Target: DUF2442 domain-containing protein, from Coriobacteriales (the sequence may be one domain of it): MYFDVASVVANDDFTLSLVFEDGKSGIYDMKPLIGKGPWEHLASLSFFKTVSIDCGTAVWPGDIDIAPEELYENCIA
Starting binder, 72 residues: GPLNRFNYVVRVREGGRVRDFVVEDVTYRQAVQAVREFAELYPDAASIVAYELDENGEPILDYSIDAARVLQ

Predicted complex (target, then binder):
Amino acid sequence: MYFDVASVVANDDFTLSLVFEDGKSGIYDMKPLIGKGPWEHLASLSFFKTVSIDCGTAVWPGDIDIAPEELYENCIA
Amino acid sequence: GPLNRFNYVVRVREGGRVRDFVVEDVTYRQAVQAVREFAELYPDAASIVAYELDENGEPILDYSIDAARVLQ
Repeated sequence: MYFDVASVVANDDFTLSLVFEDGKSGIYDMKPLIGKGPWEHLASLSFFKTVSIDCGTAVWPGDIDIAPEELYENCIA
Repeated sequence: GPLNRFNYVVRVREGGRVRDFVVEDVTYRQAVQAVREFAELYPDAASIVAYELDENGEPILDYSIDAARVLQ
């Protein structure tokens, strides 16, 4: 089973609105990660909104990405 | 790091032989790139699949990166 992200939108509340290639959709809450370790720069909303899709997952500049299975298994409809 | 970097094993099946190569401490995109590089090194392989490793070093079979998927 492949957990590829088909679309991602960064919201003003530091959540991601996601649609996966299999049609699943959901909201992933980034707030627990923000400001910690590799996620330090995501505390800037303008930087958070630079999210894009690469290699089937959510990515930001600076080698910041998250495994697609984390998004898939832990987003909330 | 937390949910950003993982260890993988890249499993190459070629000529009835299975070879495993550990790739440590990489982001998801780096793991995808590693699979693409292994596909270049082993163009005759029947399969090349990276599996995320759990805390005990065991492959998590559902968390896979298949060369056939990422080369398209």

Every structure and every outcome below is computed by a structure prediction model, not measured, and may not reflect real binding.

### Round 1: V22I and Q33F

Q: Two mutations go into the starting design together. V22I is in the binder's second strand and Q33F in its first helix. Neither old side chain has a steady contact with the target. What happens when both become larger and more hydrophobic?

A: The double mutant ranks better than the starting design, so both mutations are carried forward. Phe33 now packs against the target's Cys55, while Ile22 still touches nothing on the target. Elsewhere, the binder's Arg29 gains a salt bridge with the target's Asp63 and Tyr63 gains packing on Phe3, though Pro2 and Tyr28 each lose contacts. A greasy aromatic ring beside Cys55 probably helps, but this round alone can't separate the two mutations.

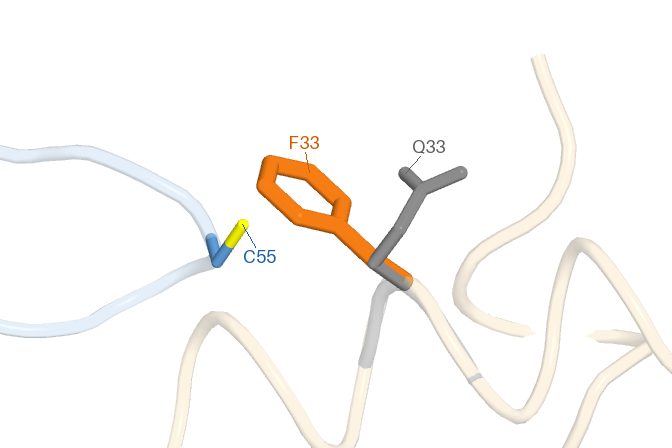
Close-up of Q33F, with the old side chain in gray, the new one in orange and the target's Cys55 in blue. Each close-up shows one of several predicted models, with close polar atoms joined by dashes; only those that persist from model to model count as bonds in the text.

### Round 2: Y63E

Q: The binder's Tyr63 sits in a loop, packing on the target's Phe3, Glu69 and Glu73 and hydrogen-bonding to Glu73. What if it becomes a glutamate?

A: Y63E is far less likely to bind, by the model, and the best design so far stays as it was. The model no longer settles on a confident placement for the complex, so there are no new contacts to read. A likely reason is charge: Glu63 would bring a negative group towards two target glutamates, and the aromatic ring is gone.

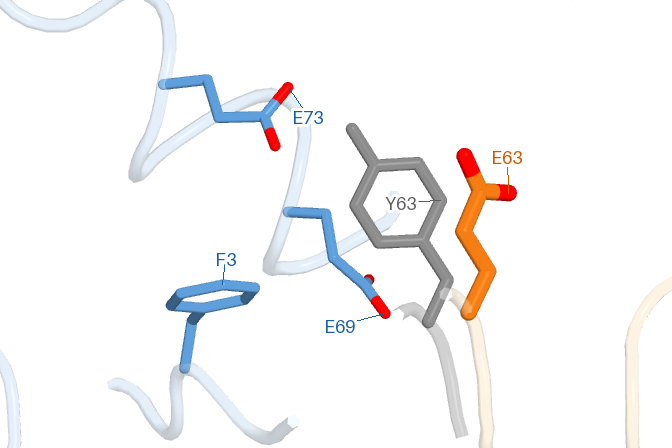
Close-up of Y63E with the target's Phe3, Glu69 and Glu73.

### Round 3: L3P

Q: Leu3, in the binder's N-terminal loop, packs on the target's Leu33 and Glu70. Does proline do better or worse here?

A: L3P outperforms the best design so far in silico and replaces it. Yet Pro3 makes less contact than Leu3 did, only grazing the target's Trp39. The contacts therefore don't explain the gain. Proline stiffens a chain, and a stiffer loop may suit this spot, but that is a guess.

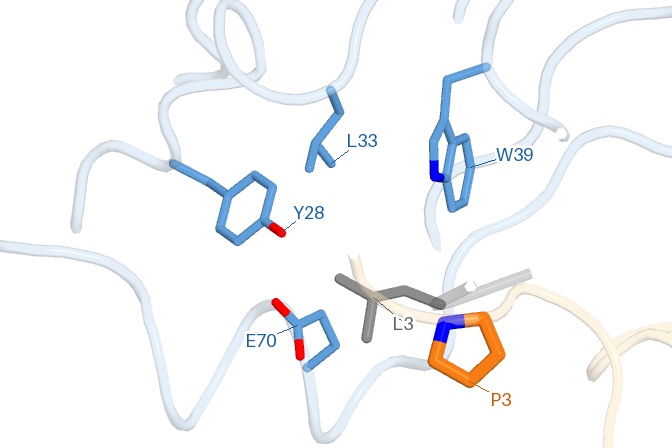
Close-up of L3P with the target's Tyr28, Leu33, Trp39 and Glu70.

### Round 4: F6Y

Q: Phe6, on the binder's first strand, packs on the target's Ala67. Tyrosine is the same ring with a hydroxyl added. Does that small change matter?

A: It does: F6Y ranks worse and is dropped. Tyr6 still packs on Ala67, and the binder's Asn4 and Thr27 pick up contacts with the target's Asp63, but Tyr63 loses its packing on Phe3. The added polar group may be a poor match for the small, nonpolar Ala67.

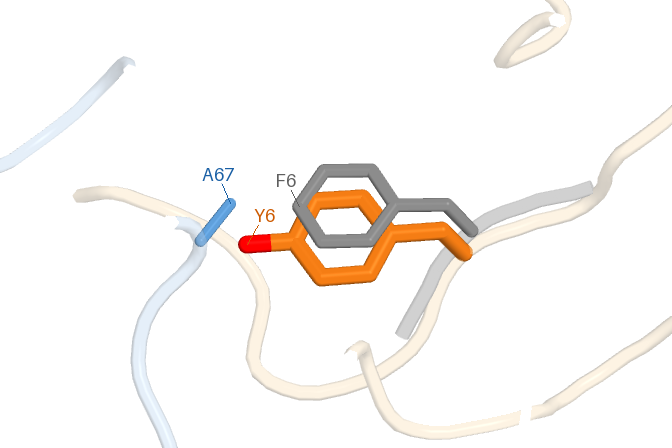
Close-up of F6Y with the target's Ala67.

### Round 5: T27H and Y63N

Q: Two loop positions on the binder change at once. Thr27 hydrogen-bonds to the target's Asp65, and Tyr63 packs on Phe3, Glu69 and Glu73 with a hydrogen bond to Glu73. What do T27H and Y63N do as a pair?

A: The pair scores far below the best design so far, which is kept. His27 holds the hydrogen bond to Asp65 and also packs on Asp63 and Asp65. Asn63, by contrast, has only a slight contact with Glu69. The loss of the tyrosine ring is the more visible damage, though the round can't assign blame to one mutation.

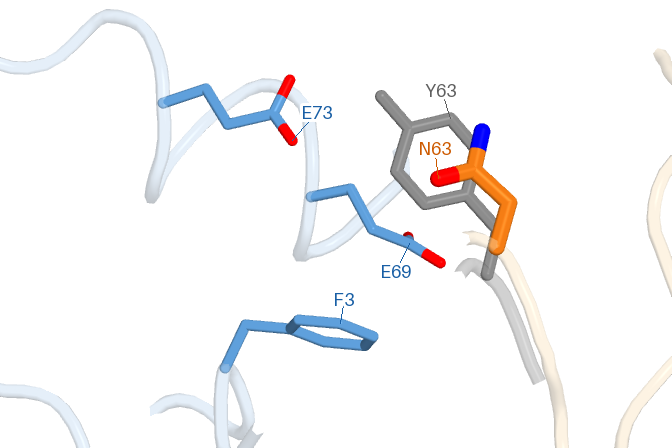
Close-up of Y63N with the target's Phe3, Glu69 and Glu73.

### Round 6: Q30R and Y63H

Q: Gln30, on the binder's first helix, has only a light contact with the target's Asp63. Tyr63 has its packing on Phe3, Glu69 and Glu73 and its hydrogen bond to Glu73. Q30R adds a positive charge while Y63H swaps one ring for another. Is the trade worthwhile?

A: Not by the model: the pair underperforms in silico, and neither mutation is kept. Arg30 does form a salt bridge with Asp63, and the binder's Arg5 forms one too. But His63 packs only on Glu69, losing Phe3 and Glu73. New charge pairs evidently didn't make up for whatever was lost, and the smaller, more polar ring at 63 may be part of that.

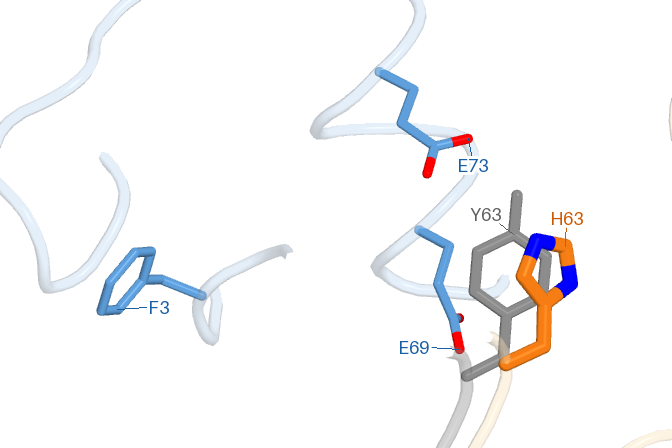
Close-up of Y63H with the target's Phe3, Glu69 and Glu73.

### Round 7: Y28V

Q: The binder's Tyr28, on its first helix, packs on the target's Thr57 and Pro68, and its backbone hydrogen-bonds to Asp65. Can the smaller valine stand in?

A: Y28V ranks far worse, and Tyr28 remains. No trustworthy placement of the complex comes out, so the new contacts are unknown. Valine is hydrophobic but much smaller and has no ring, which probably leaves too little to cover Thr57 and Pro68.

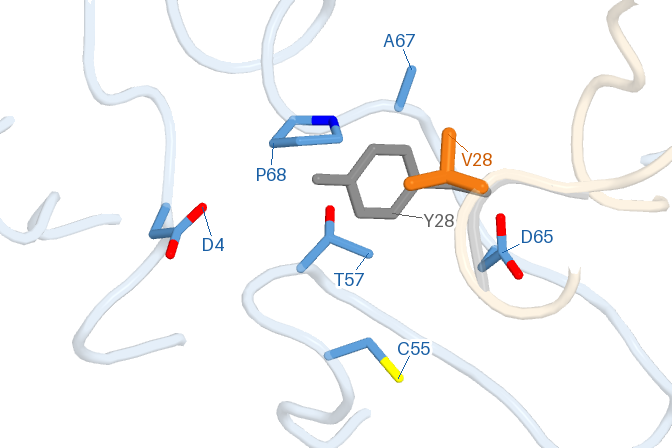
Close-up of Y28V, laid onto the earlier design's pose, with the target's Asp4, Cys55, Thr57, Asp65, Ala67 and Pro68.

### Round 8: F33Q

Q: The binder's Phe33, on the first helix, packs on the target's Cys55. This mutation restores the original glutamine while leaving Ile22 in place. What does it show?

A: F33Q is less likely to bind, by the model, so Phe33 stays. Gln33 has no steady contact with the target. Because this mutation is made alone, it supports Phe33 as a real contributor in round 1. A polar side chain is likely a weaker partner for Cys55 than an aromatic one.

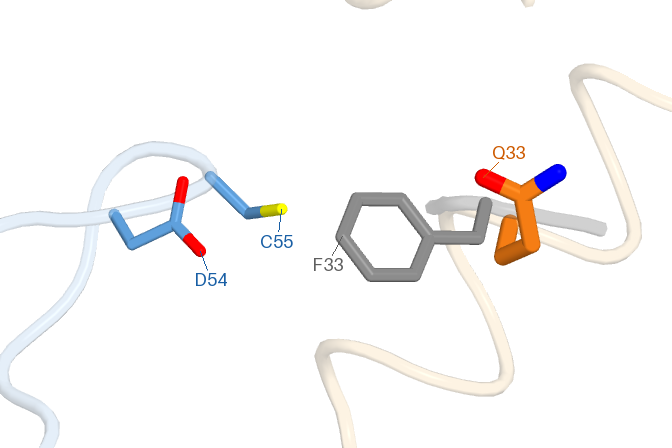
Close-up of F33Q with the target's Asp54 and Cys55.

### Round 9: R29H and Y63W

Q: Arg29, on the binder's first helix, packs on the target's Asp54, Cys55 and Val59, forms salt bridges with Asp54 and Asp63, and hydrogen-bonds to Asp65 through its backbone. Tyr63 keeps its contacts with Phe3, Glu69 and Glu73. What follows from R29H together with Y63W?

A: This pair scores far below the best design so far, and both mutations are discarded. The model finds no reliable pose. Histidine is shorter than arginine and often uncharged, so weaker pairing with the aspartates is a plausible cause. Trp63 can't be judged separately.

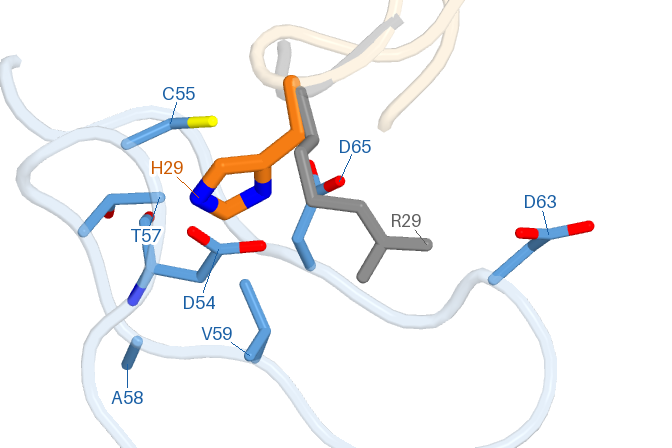
Close-up of R29H, laid onto the earlier design's pose, with the target's Asp54, Cys55, Thr57, Ala58, Val59, Asp63 and Asp65.

### Round 10: N4Y and R29H

Q: R29H appears again, now beside N4Y. Asn4, in the binder's N-terminal loop, packs on the target's Pro38 and Trp39, and Arg29 has the contacts described in round 9. Does the histidine fare differently in this company?

A: No, the result is again far worse, and the best design so far is unchanged. The complex has no dependable pose here either. The weaker charge at position 29 may again be involved, but Tyr4 is larger than Asn4 and could contribute. The round doesn't separate them.

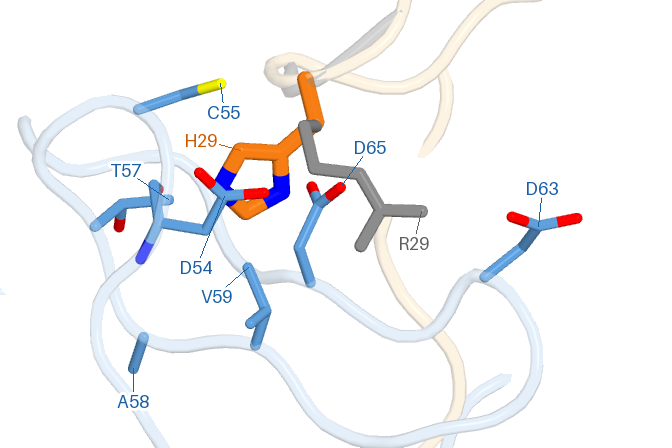
Close-up of R29H from the pair with N4Y, laid onto the earlier design's pose, with the target's Asp54, Cys55, Thr57, Ala58, Val59, Asp63 and Asp65.

### Round 11: R29K

Q: Now position 29 changes alone. The binder's Arg29 packs on Asp54, Cys55 and Val59 of the target and bridges to Asp54 and Asp63. Lysine keeps the positive charge on a different end group. Is charge enough?

A: R29K scores about level with the best design so far, so it isn't adopted. Lys29 keeps the salt bridge with Asp54, the packing on Asp54 and Cys55, and the backbone hydrogen bond to Asp65. It loses Asp63 and Val59. The retained positive charge probably accounts for how well it holds up.

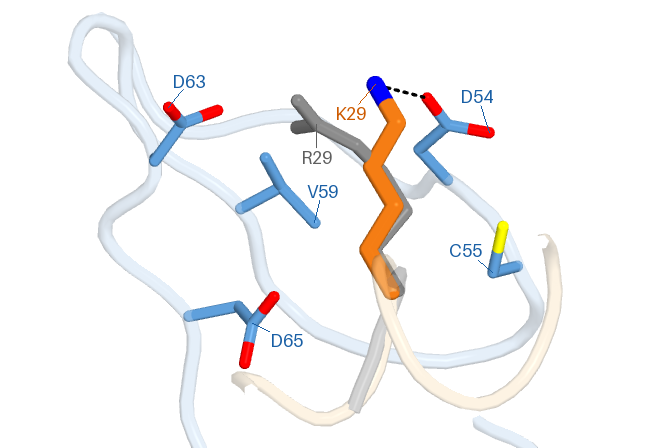
Close-up of R29K with the target's Asp54, Cys55, Val59, Asp63 and Asp65.

### Round 12: R29Q

Q: Glutamine is polar and fairly long, but neutral. With Arg29 still making its salt bridges to the target's Asp54 and Asp63, what does R29Q do?

A: It ranks far worse, and Arg29 is retained. The predicted complex loses its confident pose. Set beside the lysine result, this suggests that position 29 needs a positive charge facing the target's aspartates, and that polarity alone is not enough.

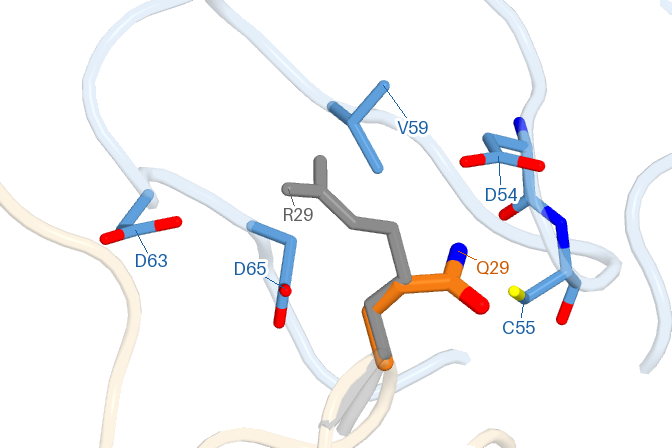
Close-up of R29Q, laid onto the earlier design's pose, with the target's Asp54, Cys55, Val59, Asp63 and Asp65.

### Round 13: P2V

Q: Pro2, near the start of the binder's N-terminal loop, packs on the target's Leu33 and Glu70, and its backbone hydrogen-bonds to Trp39. What does valine change?

A: P2V ranks better and becomes the best design so far. Val2 has the same listed contacts as Pro2: packing on Leu33 and Glu70, plus the backbone hydrogen bond to Trp39. The contacts therefore don't explain the improvement. All that can be said is that a small hydrophobic side chain suits this place beside Leu33.

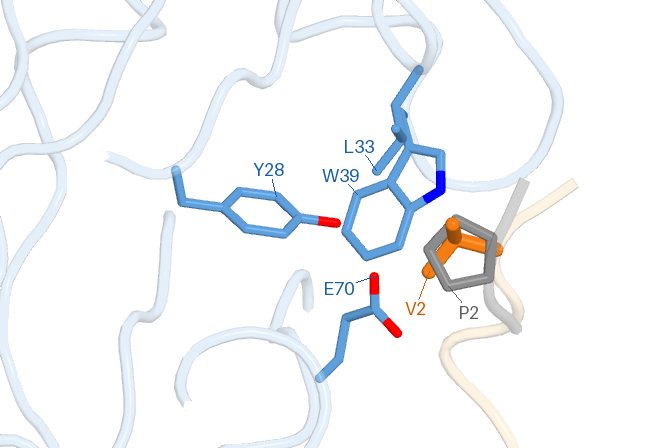
Close-up of P2V with the target's Tyr28, Leu33, Trp39 and Glu70.

### Round 14: D62E

Q: Asp62, in a binder loop, lies at the edge of the interface with faint contacts to the target's Met1 and Phe3. Does one extra carbon in the side chain make a difference?

A: Hardly any: D62E performs on a par with the best design so far, which is kept. Glu62 still has only a faint contact with Phe3. The charge is the same and the position contributes little contact, so a near-neutral result is unsurprising.

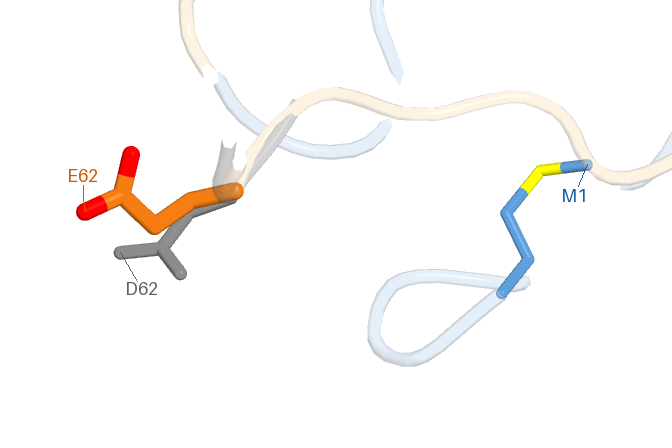
Close-up of D62E with the target's Met1.

### Round 15: N4H

Q: The binder's Asn4 packs on the target's Pro38 and Trp39, and its side chain hydrogen-bonds to the backbone of Asp65. Can histidine do the same job?

A: N4H underperforms in silico and is not kept, even though His4 retains all of those contacts. The differences lie elsewhere: the binder's Val2 loses its backbone hydrogen bond to Trp39, and Arg29 loses packing on Asp65, while Tyr28 gains packing on Ala67. The bulkier ring may disturb its neighbors.

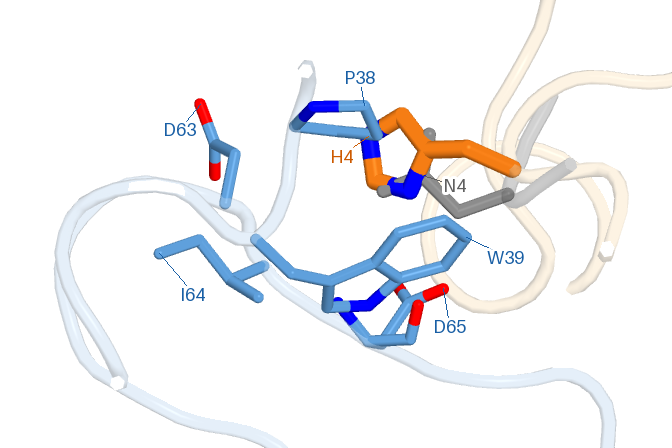
Close-up of N4H with the target's Pro38, Trp39, Asp63, Ile64 and Asp65.

### Round 16: N4E

Q: Same position, different chemistry. What if Asn4, with its packing on Pro38 and Trp39 and its hydrogen bond to the backbone of Asp65, becomes a negatively charged glutamate?

A: N4E is much less likely to bind, by the model, and Asn4 stays. No confident arrangement of the two chains is found. A negative charge close to the target's Asp63 and Asp65 would probably be repelled.

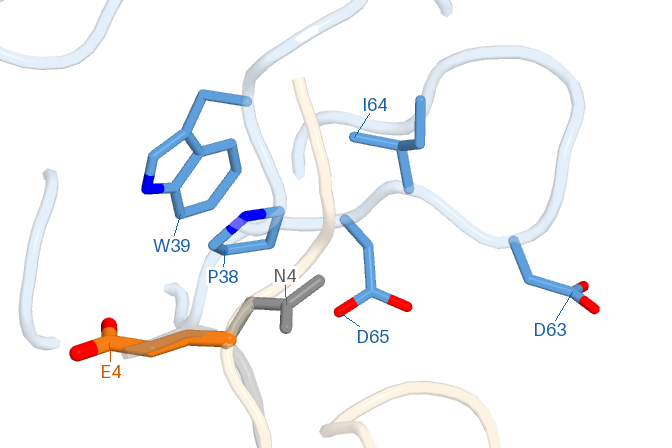
Close-up of N4E, laid onto the earlier design's pose, with the target's Pro38, Trp39, Asp63, Ile64 and Asp65.

### Round 17: R69K

Q: Arg69, on the binder's second helix, packs on the target's Tyr2 and forms a salt bridge with Asp4. Does lysine serve as well?

A: Just about: R69K comes out roughly equal, so the best design so far stands. Lys69 keeps the salt bridge with Asp4 but no longer packs on Tyr2. The binder's Tyr28 and Ser64 gain hydrogen bonds to Tyr2, while Tyr63 loses Phe3. Keeping the positive charge near Asp4 is the likely reason so little changes.

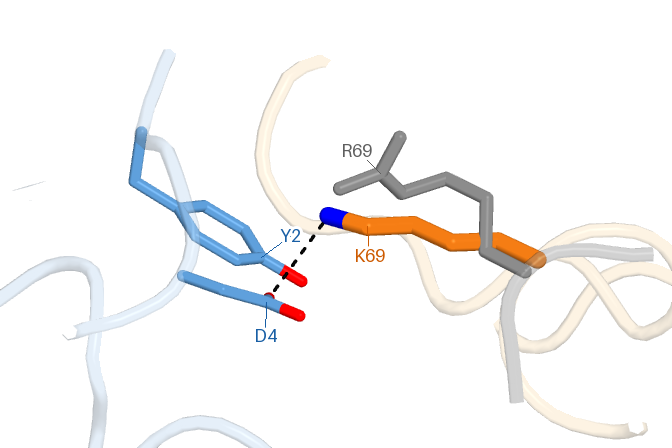
Close-up of R69K with the target's Tyr2 and Asp4.

### Round 18: Y28R

Q: Tyr28 packs on the target's Thr57 and Pro68, with its backbone hydrogen-bonded to Asp65. Arginine is long and positive, and acidic residues are nearby. Could it replace the ring?

A: Y28R scores far below the best design so far and is rejected. The model can't place the complex with confidence. Valine failed to replace this tyrosine, and so does arginine. What both lack is the aromatic ring, which is probably what the position needs.

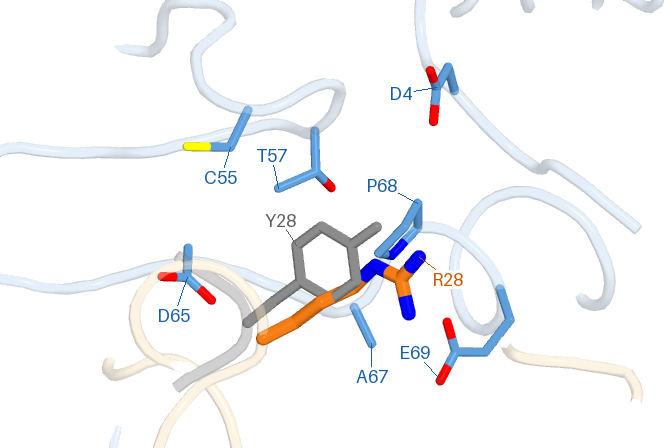
Close-up of Y28R, laid onto the earlier design's pose, with the target's Asp4, Cys55, Thr57, Asp65, Ala67, Pro68 and Glu69.

### Round 19: F6M and D62V

Q: Phe6, on the binder's first strand, packs on the target's Ala67, while Asp62 only brushes Met1 and Phe3. What happens when F6M and D62V arrive together?

A: The pair ranks worse, and neither mutation is taken up. Met6 makes only slight contact with Ala67, and Val62 has no steady contact at all. Asn4, Thr27 and Tyr28 of the binder gain some contacts, while Arg29 loses packing on Asp65. Weaker cover of Ala67 is a reasonable suspect, but the two mutations are not separated.

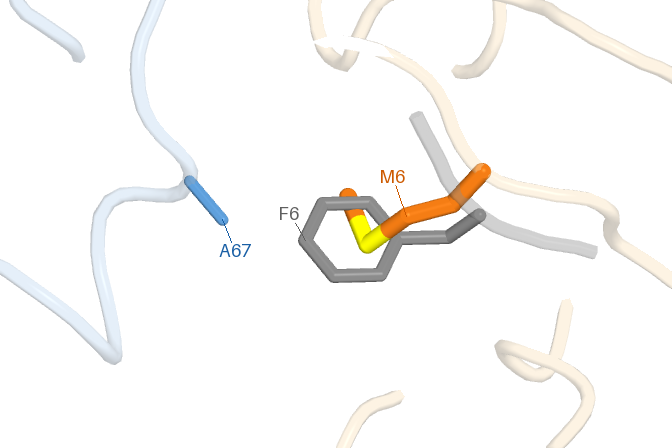
Close-up of F6M with the target's Ala67.

### The final design

The overall best is the design from round 13. It carries V22I, Q33F, L3P and P2V, and ranks far better than the starting design.

Final binder: GVPNRFNYVVRVREGGRVRDFIVEDVTYRQAVFAVREFAELYPDAASIVAYELDENGEPILDYSIDAARVLQ

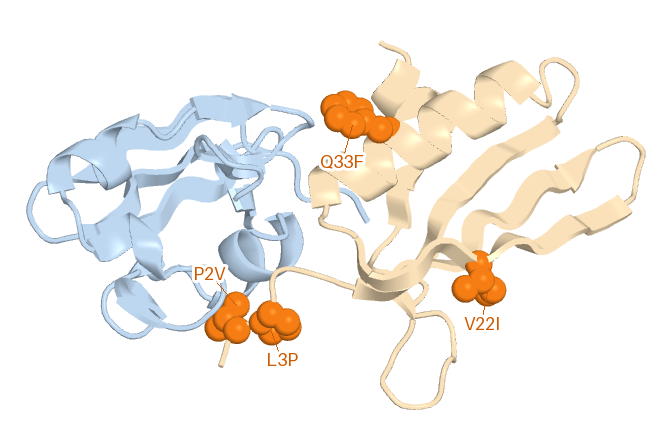
The whole final complex, with the target in pale blue, the binder in pale orange and the side chains that differ from the start as orange spheres.

### What this target wants from a binder

The predictions favor a positive charge at binder position 29, facing the target's Asp54 and Asp63. Lysine roughly matches arginine there, while neutral glutamine is far worse, and histidine does badly in both of its pairs. Position 69, near the target's Asp4, also tolerates either arginine or lysine.

Aromatic side chains matter at several places. Tyr28 covers Thr57 and Pro68, and neither valine nor arginine replaces it. Phe33 is favored over glutamine beside Cys55. Phe6 is favored over tyrosine against Ala67, and methionine there also did worse, though in a pair. Tyr63 serves Phe3, Glu69 and Glu73. Glutamate in its place is far worse, and asparagine, histidine and tryptophan appeared only in losing pairs, so their own effects are uncertain.

In the N-terminal loop, the predictions favor valine at position 2 and proline at 3, for reasons the contacts don't show. Asparagine at position 4 is favored over histidine and strongly over glutamate. Position 62 matters little when aspartate becomes glutamate.

Above all, avoid adding negative charge at positions 4 and 63, which face the target's acidic residues, and avoid giving up the positive charge at 29 or the ring at 28. Nor should new contacts be taken as proof of improvement: several variants here gained some and still ranked worse.